# Designing a minibinder for a Xanthobacter DUF3617 family protein

Target sequence: MGSVFTSSYASAAVFVFVLLGGPAHAETPEIMMAMCRSKAHEALKVRMPEIDTKYEGQRTDGSHAVNGTAFTPSGERTFQCSFNKAGSKITNFVVNKTTAPAQSQGATPSRDEQACLQAVSTTTNNGDVATLRVETSEANTTVIVGVGPKRAPWKCLASKGVVAEVMSITDEGRL

Starting binder: QTKVERLLQDLALLTRGMSADEIRAYAEKSWQDMRDELVQELGGGNEAIARAPYDRYVERLAQ

A model of the two together, with the target as the first chain:
Amino acid sequence: MGSVFTSSYASAAVFVFVLLGGPAHAETPEIMMAMCRSKAHEALKVRMPEIDTKYEGQRTDGSHAVNGTAFTPSGERTFQCSFNKAGSKITNFVVNKTTAPAQSQGATPSRDEQACLQAVSTTTNNGDVATLRVETSEANTTVIVGVGPKRAPWKCLASKGVVAEVMSITDEGRL
Amino acid sequence: QTKVERLLQDLALLTRGMSADEIRAYAEKSWQDMRDELVQELGGGNEAIARAPYDRYVERLAQ
């Protein structure tokens, strides 16, 4: 089948069905990650710079997976985009439940979480604070607190209701 | 890659296949969403200075 086009304009006129190569392959991971960021931006009302995505590869059925994290006013949200085989269209968009309470089985804010909210509010002189994520270990609790309308992330470490550390992630934690 | 560099790359990638008017509209929304970062990185804190190179980039995409 005129089917075999190797590289366009060579006189050979022999092409594999590759036909320009590019279209026979999926879009690039960079495009899929950008599309997934854009989808999450619209769906979650989070600014593009506050959304991270990672291409996870192609599944056995040919679909592509992109995982992501958005820092929202109500907490860190994780999500996944699935793409068709060509990588040209999001076929499924799933937002996971807020992860903040994964370790707080009591269903109420812990003393550590409340202490951290107060400590971050005091340190930043800003009453607009909200929990983005809570992680509990055997020794302490780590609370990520969003400050202001942009939910600038701050890390707070507390144990038994006592705050041990408060630091900004935005300026000093970025690498 | 800075956040601004990633945004500009995303802009180019996400507007592929759009008309010039659609590209300009999309780019204006992106500007509003990331104004502070763009003004700081492209204009050193001056919005008019940042706007010029941004608009040139957008017009290049729209061609």

All structures and binding effects here are computational predictions, not experimental measurements.

## Helix 1 and its neighbors

Binder Q9, in helix 1, only grazes target E30. What does Q9R do to binding?

Prediction: It enhances binding. R9 also just brushes E30, so the contacts leave the gain unexplained, though a positive charge near glutamate may help. This variant becomes the parent, the best design so far and the base for further swaps.

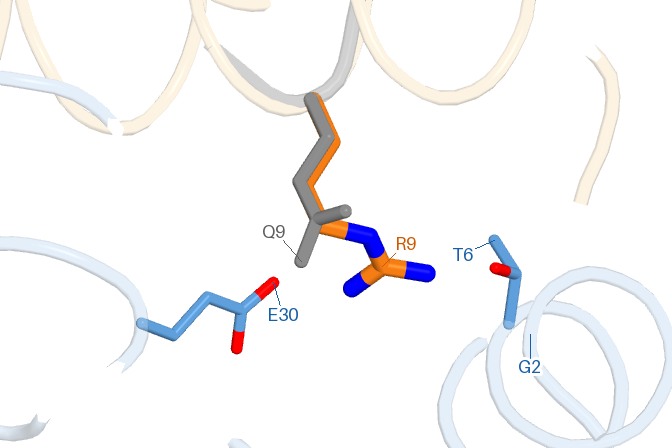
Q9R near target G2, T6 and E30, with the old side chain gray, the new one orange and target residues blue. These views use one predicted model apiece and draw its polar contacts as dashes; the text goes by what most predictions agree on, which may be fewer bonds.

Binder L14 rests against target A34, M35 and S38. Does L14N have better affinity than the parent?

Prediction: No, much poorer affinity. No reliable bound pose emerges. A polar amide probably cannot replace leucine on this largely nonpolar stretch of target helix.

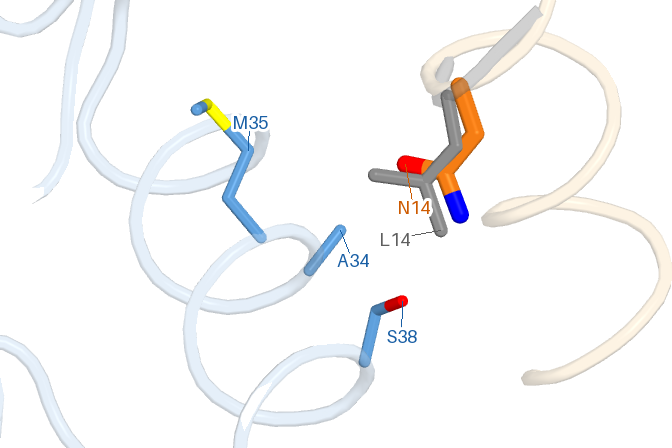
L14N, overlaid on the parent's pose, with target A34, M35 and S38.

Binder R6 lies against target R37, hydrogen-bonds to the I51 backbone and forms a salt bridge with D52. Binder L7 touches target M48 and P49, while binder E37 pairs with target R47 and touches P49. If the budget covers only improvements, does R6W/L7F/E37D qualify?

Prediction: It doesn't; binding drops sharply. W6 makes no lasting contact, F7 merely grazes P49, and D37 keeps the R47 salt bridge. Losing R6's polar contacts is a plausible cause, but no swap is isolated.

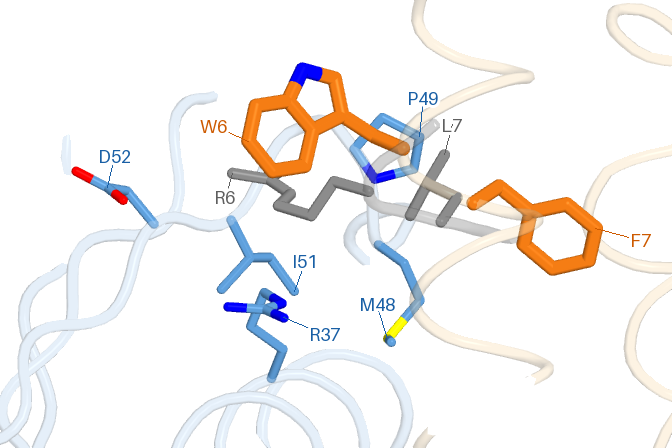
R6W and L7F with target R37, M48, P49, I51 and D52.

Binder L13 covers target E30 and I31, L14 meets target A34, M35 and S38, and R6 bridges to target D52. Does R6E/L13W/L14F help, hurt or make no difference?

Prediction: It hurts badly. The binder finds no dependable pose. Glutamate may repel D52, and the rings may crowd the target helix.

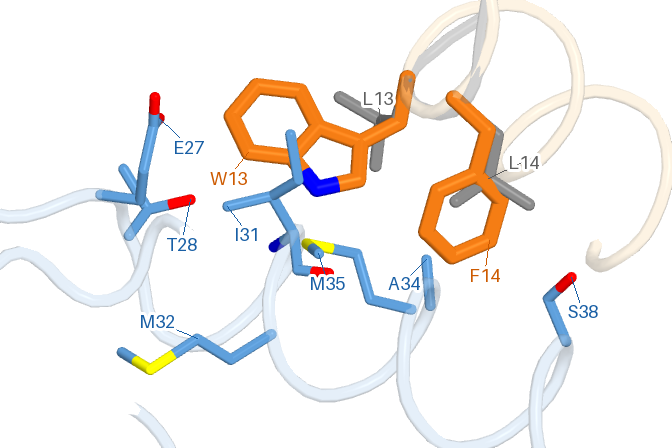
L13W and L14F, overlaid on the parent's pose, with target I31, A34, M35 and S38.

Binder R16, in the loop after helix 1, forms a salt bridge with target E27. R6 pairs with target D52, and L7 touches target M48 and P49. Does R6I/L7F/R16H make the association less stable?

Prediction: Yes, far less stable. No convincing pose remains. Removing both arginines could be responsible, though F7 may contribute.

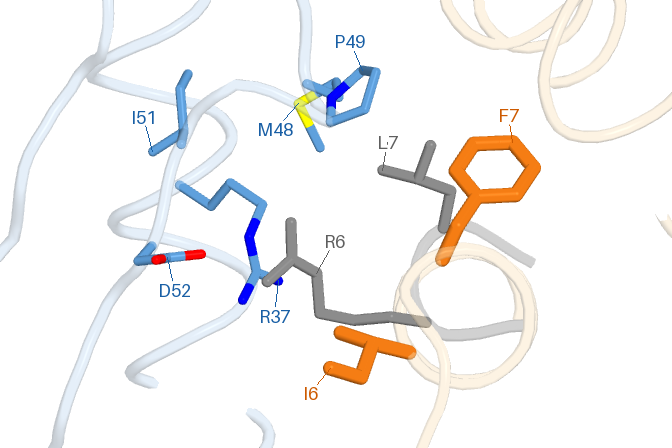
R6I and L7F with target R37, M48, P49, I51 and D52.

Binder K3 touches target P49 and hydrogen-bonds to its backbone, L7 lies on target M48 and P49, and D33 skims target H41 and R47. How does K3E/L7K/D33G affect binding?

Prediction: It severely impairs binding. The pose becomes uncertain. Charge reversal at position 3, a charge on a nonpolar patch and a helix-weakening glycine are all possible causes.

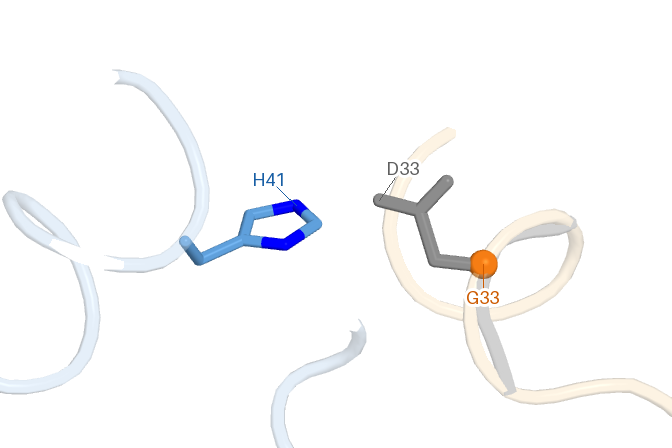
D33G, overlaid on the parent's pose, with target H41.

Binder D10 fits against target A34 and M48 and forms a salt bridge with target R37. Does D10R improve on the parent's affinity?

Prediction: No, affinity is far poorer. There is no trustworthy pose, probably because a long, positive side chain now faces R37 where a short, negative one fitted.

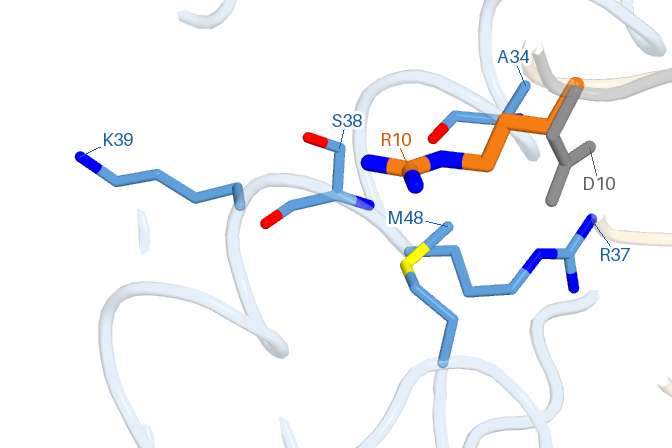
D10R, overlaid on the parent's pose, with target A34, R37 and M48.

Binder L7 and M34 both touch target P49, and D10 pairs with target R37. Is L7Y/D10I/M34I worth ordering if only gains count?

Prediction: It isn't; binding falls steeply. No pose is well supported. Isoleucine cannot keep the R37 salt bridge, which may matter, but the other swaps cloud the attribution.

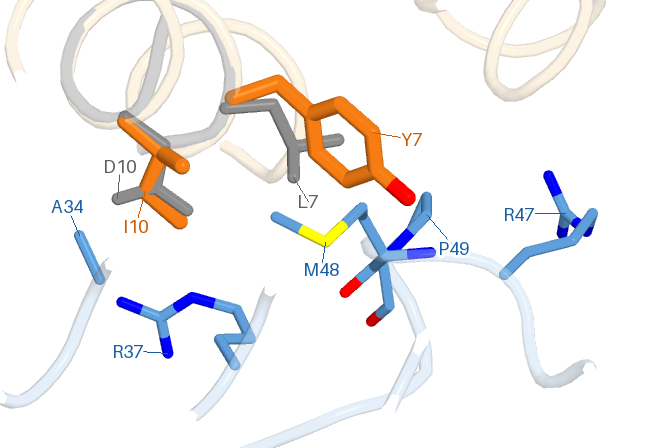
D10I and L7Y, overlaid on the parent's pose, with target A34, R37, M48 and P49.

## Contacts along the target helix and E27

Binder Y26, in helix 2, makes only glancing contact with target S38. How does Y26V rate: helpful, harmful or neutral?

Prediction: Very harmful. V26 has no steady target contact, and the binder shifts position. So slight a lost contact hardly explains this; the tyrosine may brace the binder's own helices.

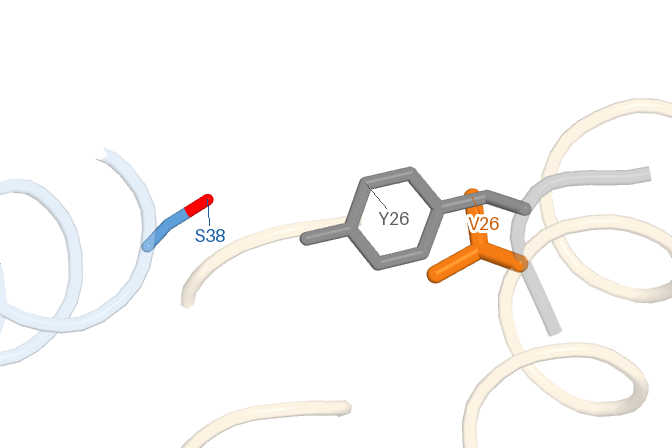
Y26V with target S38.

Binder R9 lightly touches target E30. Does R9V destabilize the association?

Prediction: Yes, it becomes less stable. V9 no longer holds any target contact. Valine probably lacks the reach and charge to engage E30, and it is less suited to a helix.

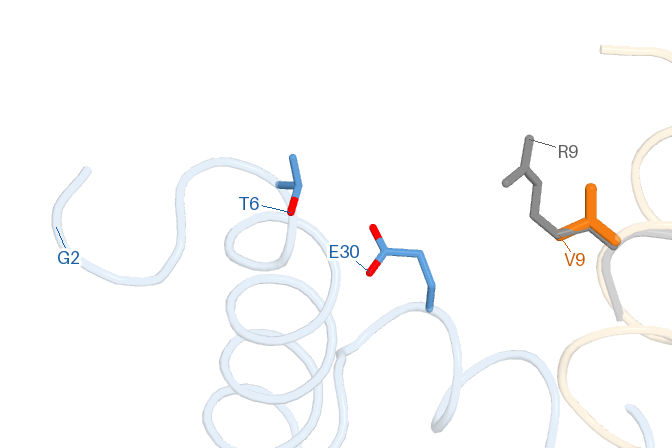
R9V near target G2, T6 and E30.

Binder R16 pairs with target E27. What does R16F do to binding?

Prediction: It greatly impairs binding. No reliable pose is found. The salt bridge is necessarily gone, but the trouble could instead be a rigid ring fitting poorly in this loop.

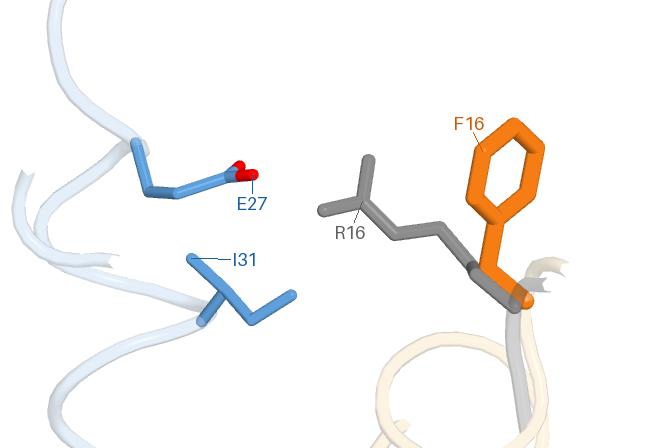
R16F, overlaid on the parent's pose, with target E27 and I31.

Binder E5 has no regular target contact, R16 bridges to target E27, and Y26 brushes target S38. Does E5A/R16Y/Y26E give better affinity?

Prediction: No, much poorer affinity. The binder moves, Y16 grazes target L20, G21 and G22, and neither A5 nor E26 engages the target. Positions 16 and 26 have each proved sensitive alone, so either could account for it.

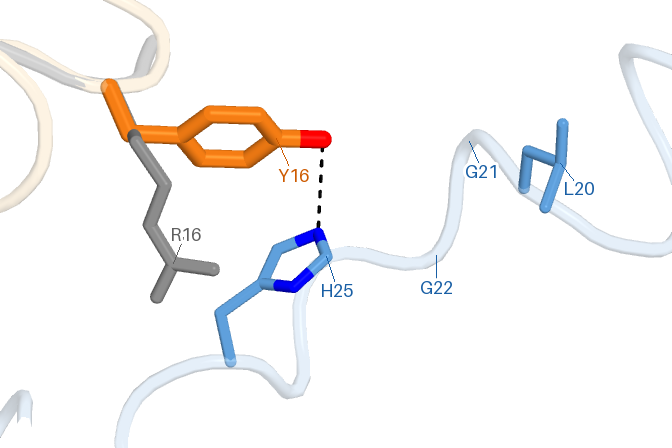
R16Y, with the parent overlaid on the new pose, near target L20, G21, G22 and H25.

Binder L14 sits on target A34, M35 and S38. Does L14D earn a place in a budget reserved for better binders?

Prediction: It doesn't; binding plunges. No credible pose appears. As with asparagine, a polar group seems unsuited to this patch, and burying a charge would add to the cost.

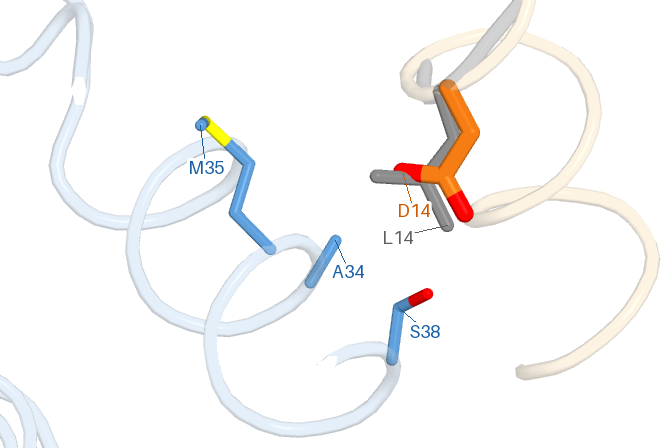
L14D, overlaid on the parent's pose, with target A34, M35 and S38.

Binder Q1 makes no lasting target contact, D10 pairs with target R37, and L13 covers target E30 and I31. Does Q1M/D10E/L13T help, hurt or do neither?

Prediction: It hurts greatly. The pose cannot be placed with confidence. Glutamate keeps the charge but may be too long, while threonine may cover I31 poorly.

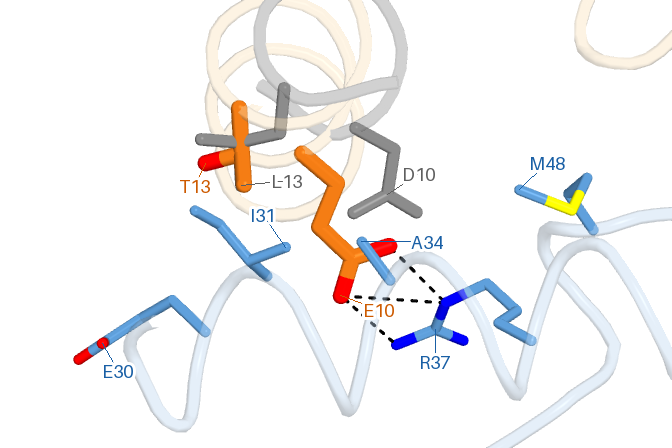
D10E and L13T with target E30, I31, A34, R37 and M48.

## Helices 2 and 3

Binder E37 forms a salt bridge with target R47 and touches P49, but lies near the like charge of target E50. Does E37F make the association less stable?

Prediction: No, it becomes more stable. F37 stays against P49, binder R6 gains a hydrogen bond to the P49 backbone, and binder M34 now touches target M48. Placing a ring on proline and relieving repulsion from E50 apparently outweigh the lost salt bridge. This is the new parent.

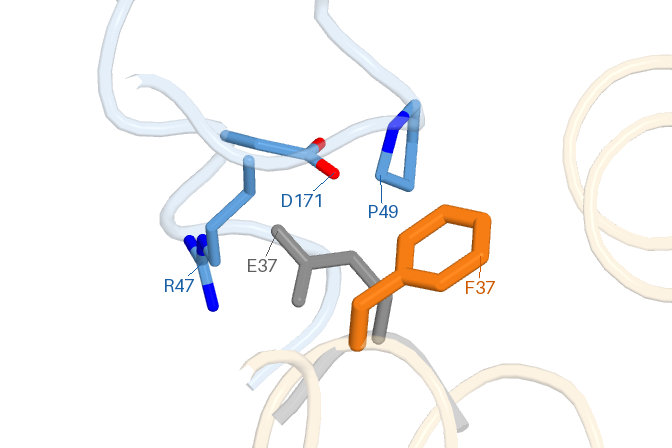
E37F, with the earlier binder overlaid on the new pose, near target R47, P49 and D171.

Binder Y54, in helix 3, has no consistent contact with the target. What is the effect of Y54F?

Prediction: It leaves binding essentially unchanged. F54 makes no steady contact either, so the hydroxyl probably matters little to the interface. The parent keeps Y54.

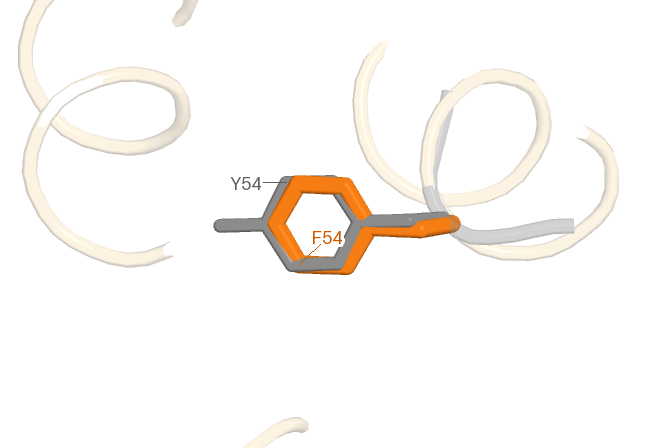
Y54F, with no target residue close enough to draw.

Binder M34 lies against target R47, M48 and P49, whereas V4 and P53 hold no target contacts. Does V4I/M34Q/P53I offer better affinity than the parent?

Prediction: Yes, better affinity. Q34 still touches M48 and P49 and adds a hydrogen bond to the M48 backbone; neither isoleucine engages the target. The new bond may help, as might replacing a proline within helix 3, but the credit cannot be divided. All three swaps pass into the parent.

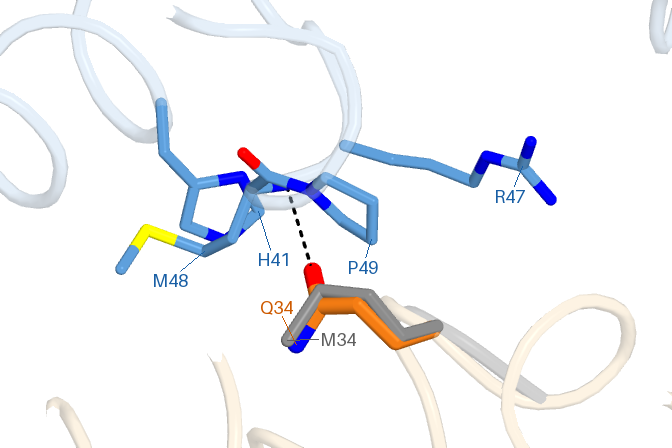
M34Q, with the earlier binder overlaid on the new pose, near target H41, R47, M48 and P49.

## The binder's arginines

Binder R6 bonds to target D52 and the P49 and I51 backbone, R9 now forms a salt bridge with target E30, and F37 rests on target P49. With funds only for gains, does R6Y/R9Y/F37L qualify?

Prediction: It doesn't; binding declines sharply. No dependable pose survives. Tyrosines cannot reproduce either salt bridge, a likely cause, though losing the F37 ring may also count.

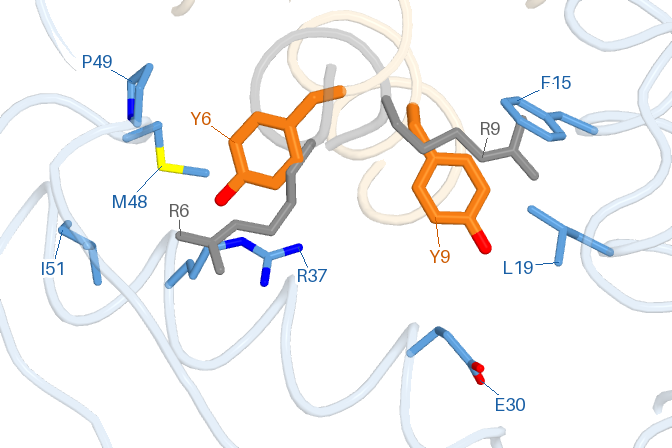
R6Y and R9Y with target E30, R37, M48, P49 and I51.

Binder R16 still pairs with target E27. Is R16L helpful, harmful or neutral?

Prediction: Roughly neutral. L16 skims target I31 and the pose shifts. The salt bridge thus seems dispensable in this parent, suggesting that phenylalanine's earlier cost came from its shape. R16 is retained.

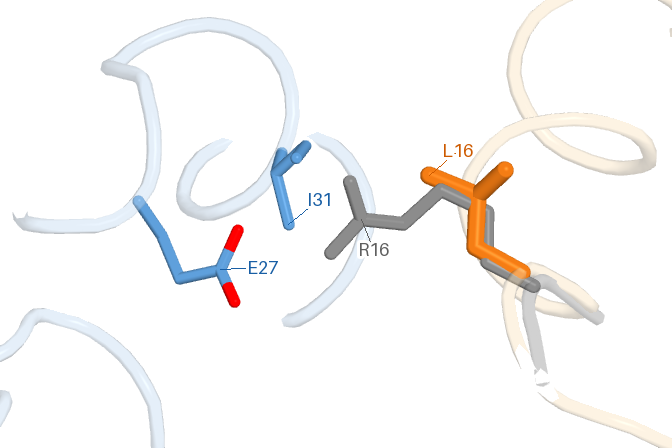
R16L with target E27 and I31.

## What the predictions favor

The best design carries V4I/Q9R/M34Q/E37F/P53I. It is predicted to bind far better than the starting binder, with a confidently modelled interface.

Final binder: QTKIERLLRDLALLTRGMSADEIRAYAEKSWQDQRDFLVQELGGGNEAIARAIYDRYVERLAQ

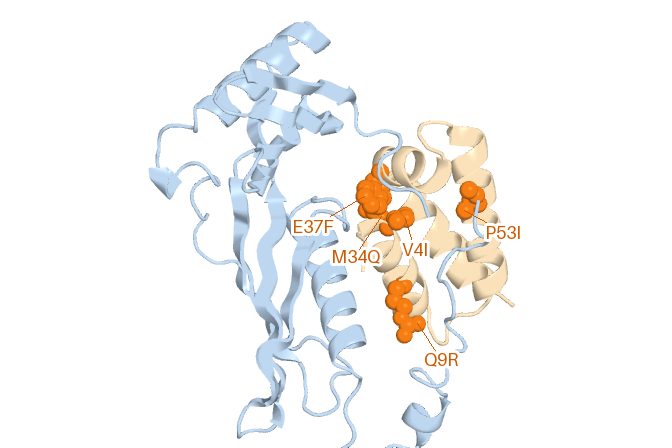
The final complex, with the target pale blue, the binder pale orange and side chains that differ from the start as orange spheres.

Along the target helix, the predictions favor leucine at binder position 14 against A34, M35 and S38, aspartate at 10 opposite R37, and arginine at 9 beside E30. Binder L13 covers target I31, and R6 bonds to target D52 and the nearby backbone. Both look worth keeping, although they were changed only alongside other residues.

Around target M48 and P49, the predictions favor phenylalanine over glutamate at binder position 37. Binder K3, L7 and the backbone-bonding Q34 complete that patch, with support only from combined swaps. Position 16 accepts arginine or, in the last parent, leucine.

The predictions argue against polar residues at binder position 14, positive charge at 10, valine at 9, an aromatic ring at 16, and replacing Y26, however little it touches the target.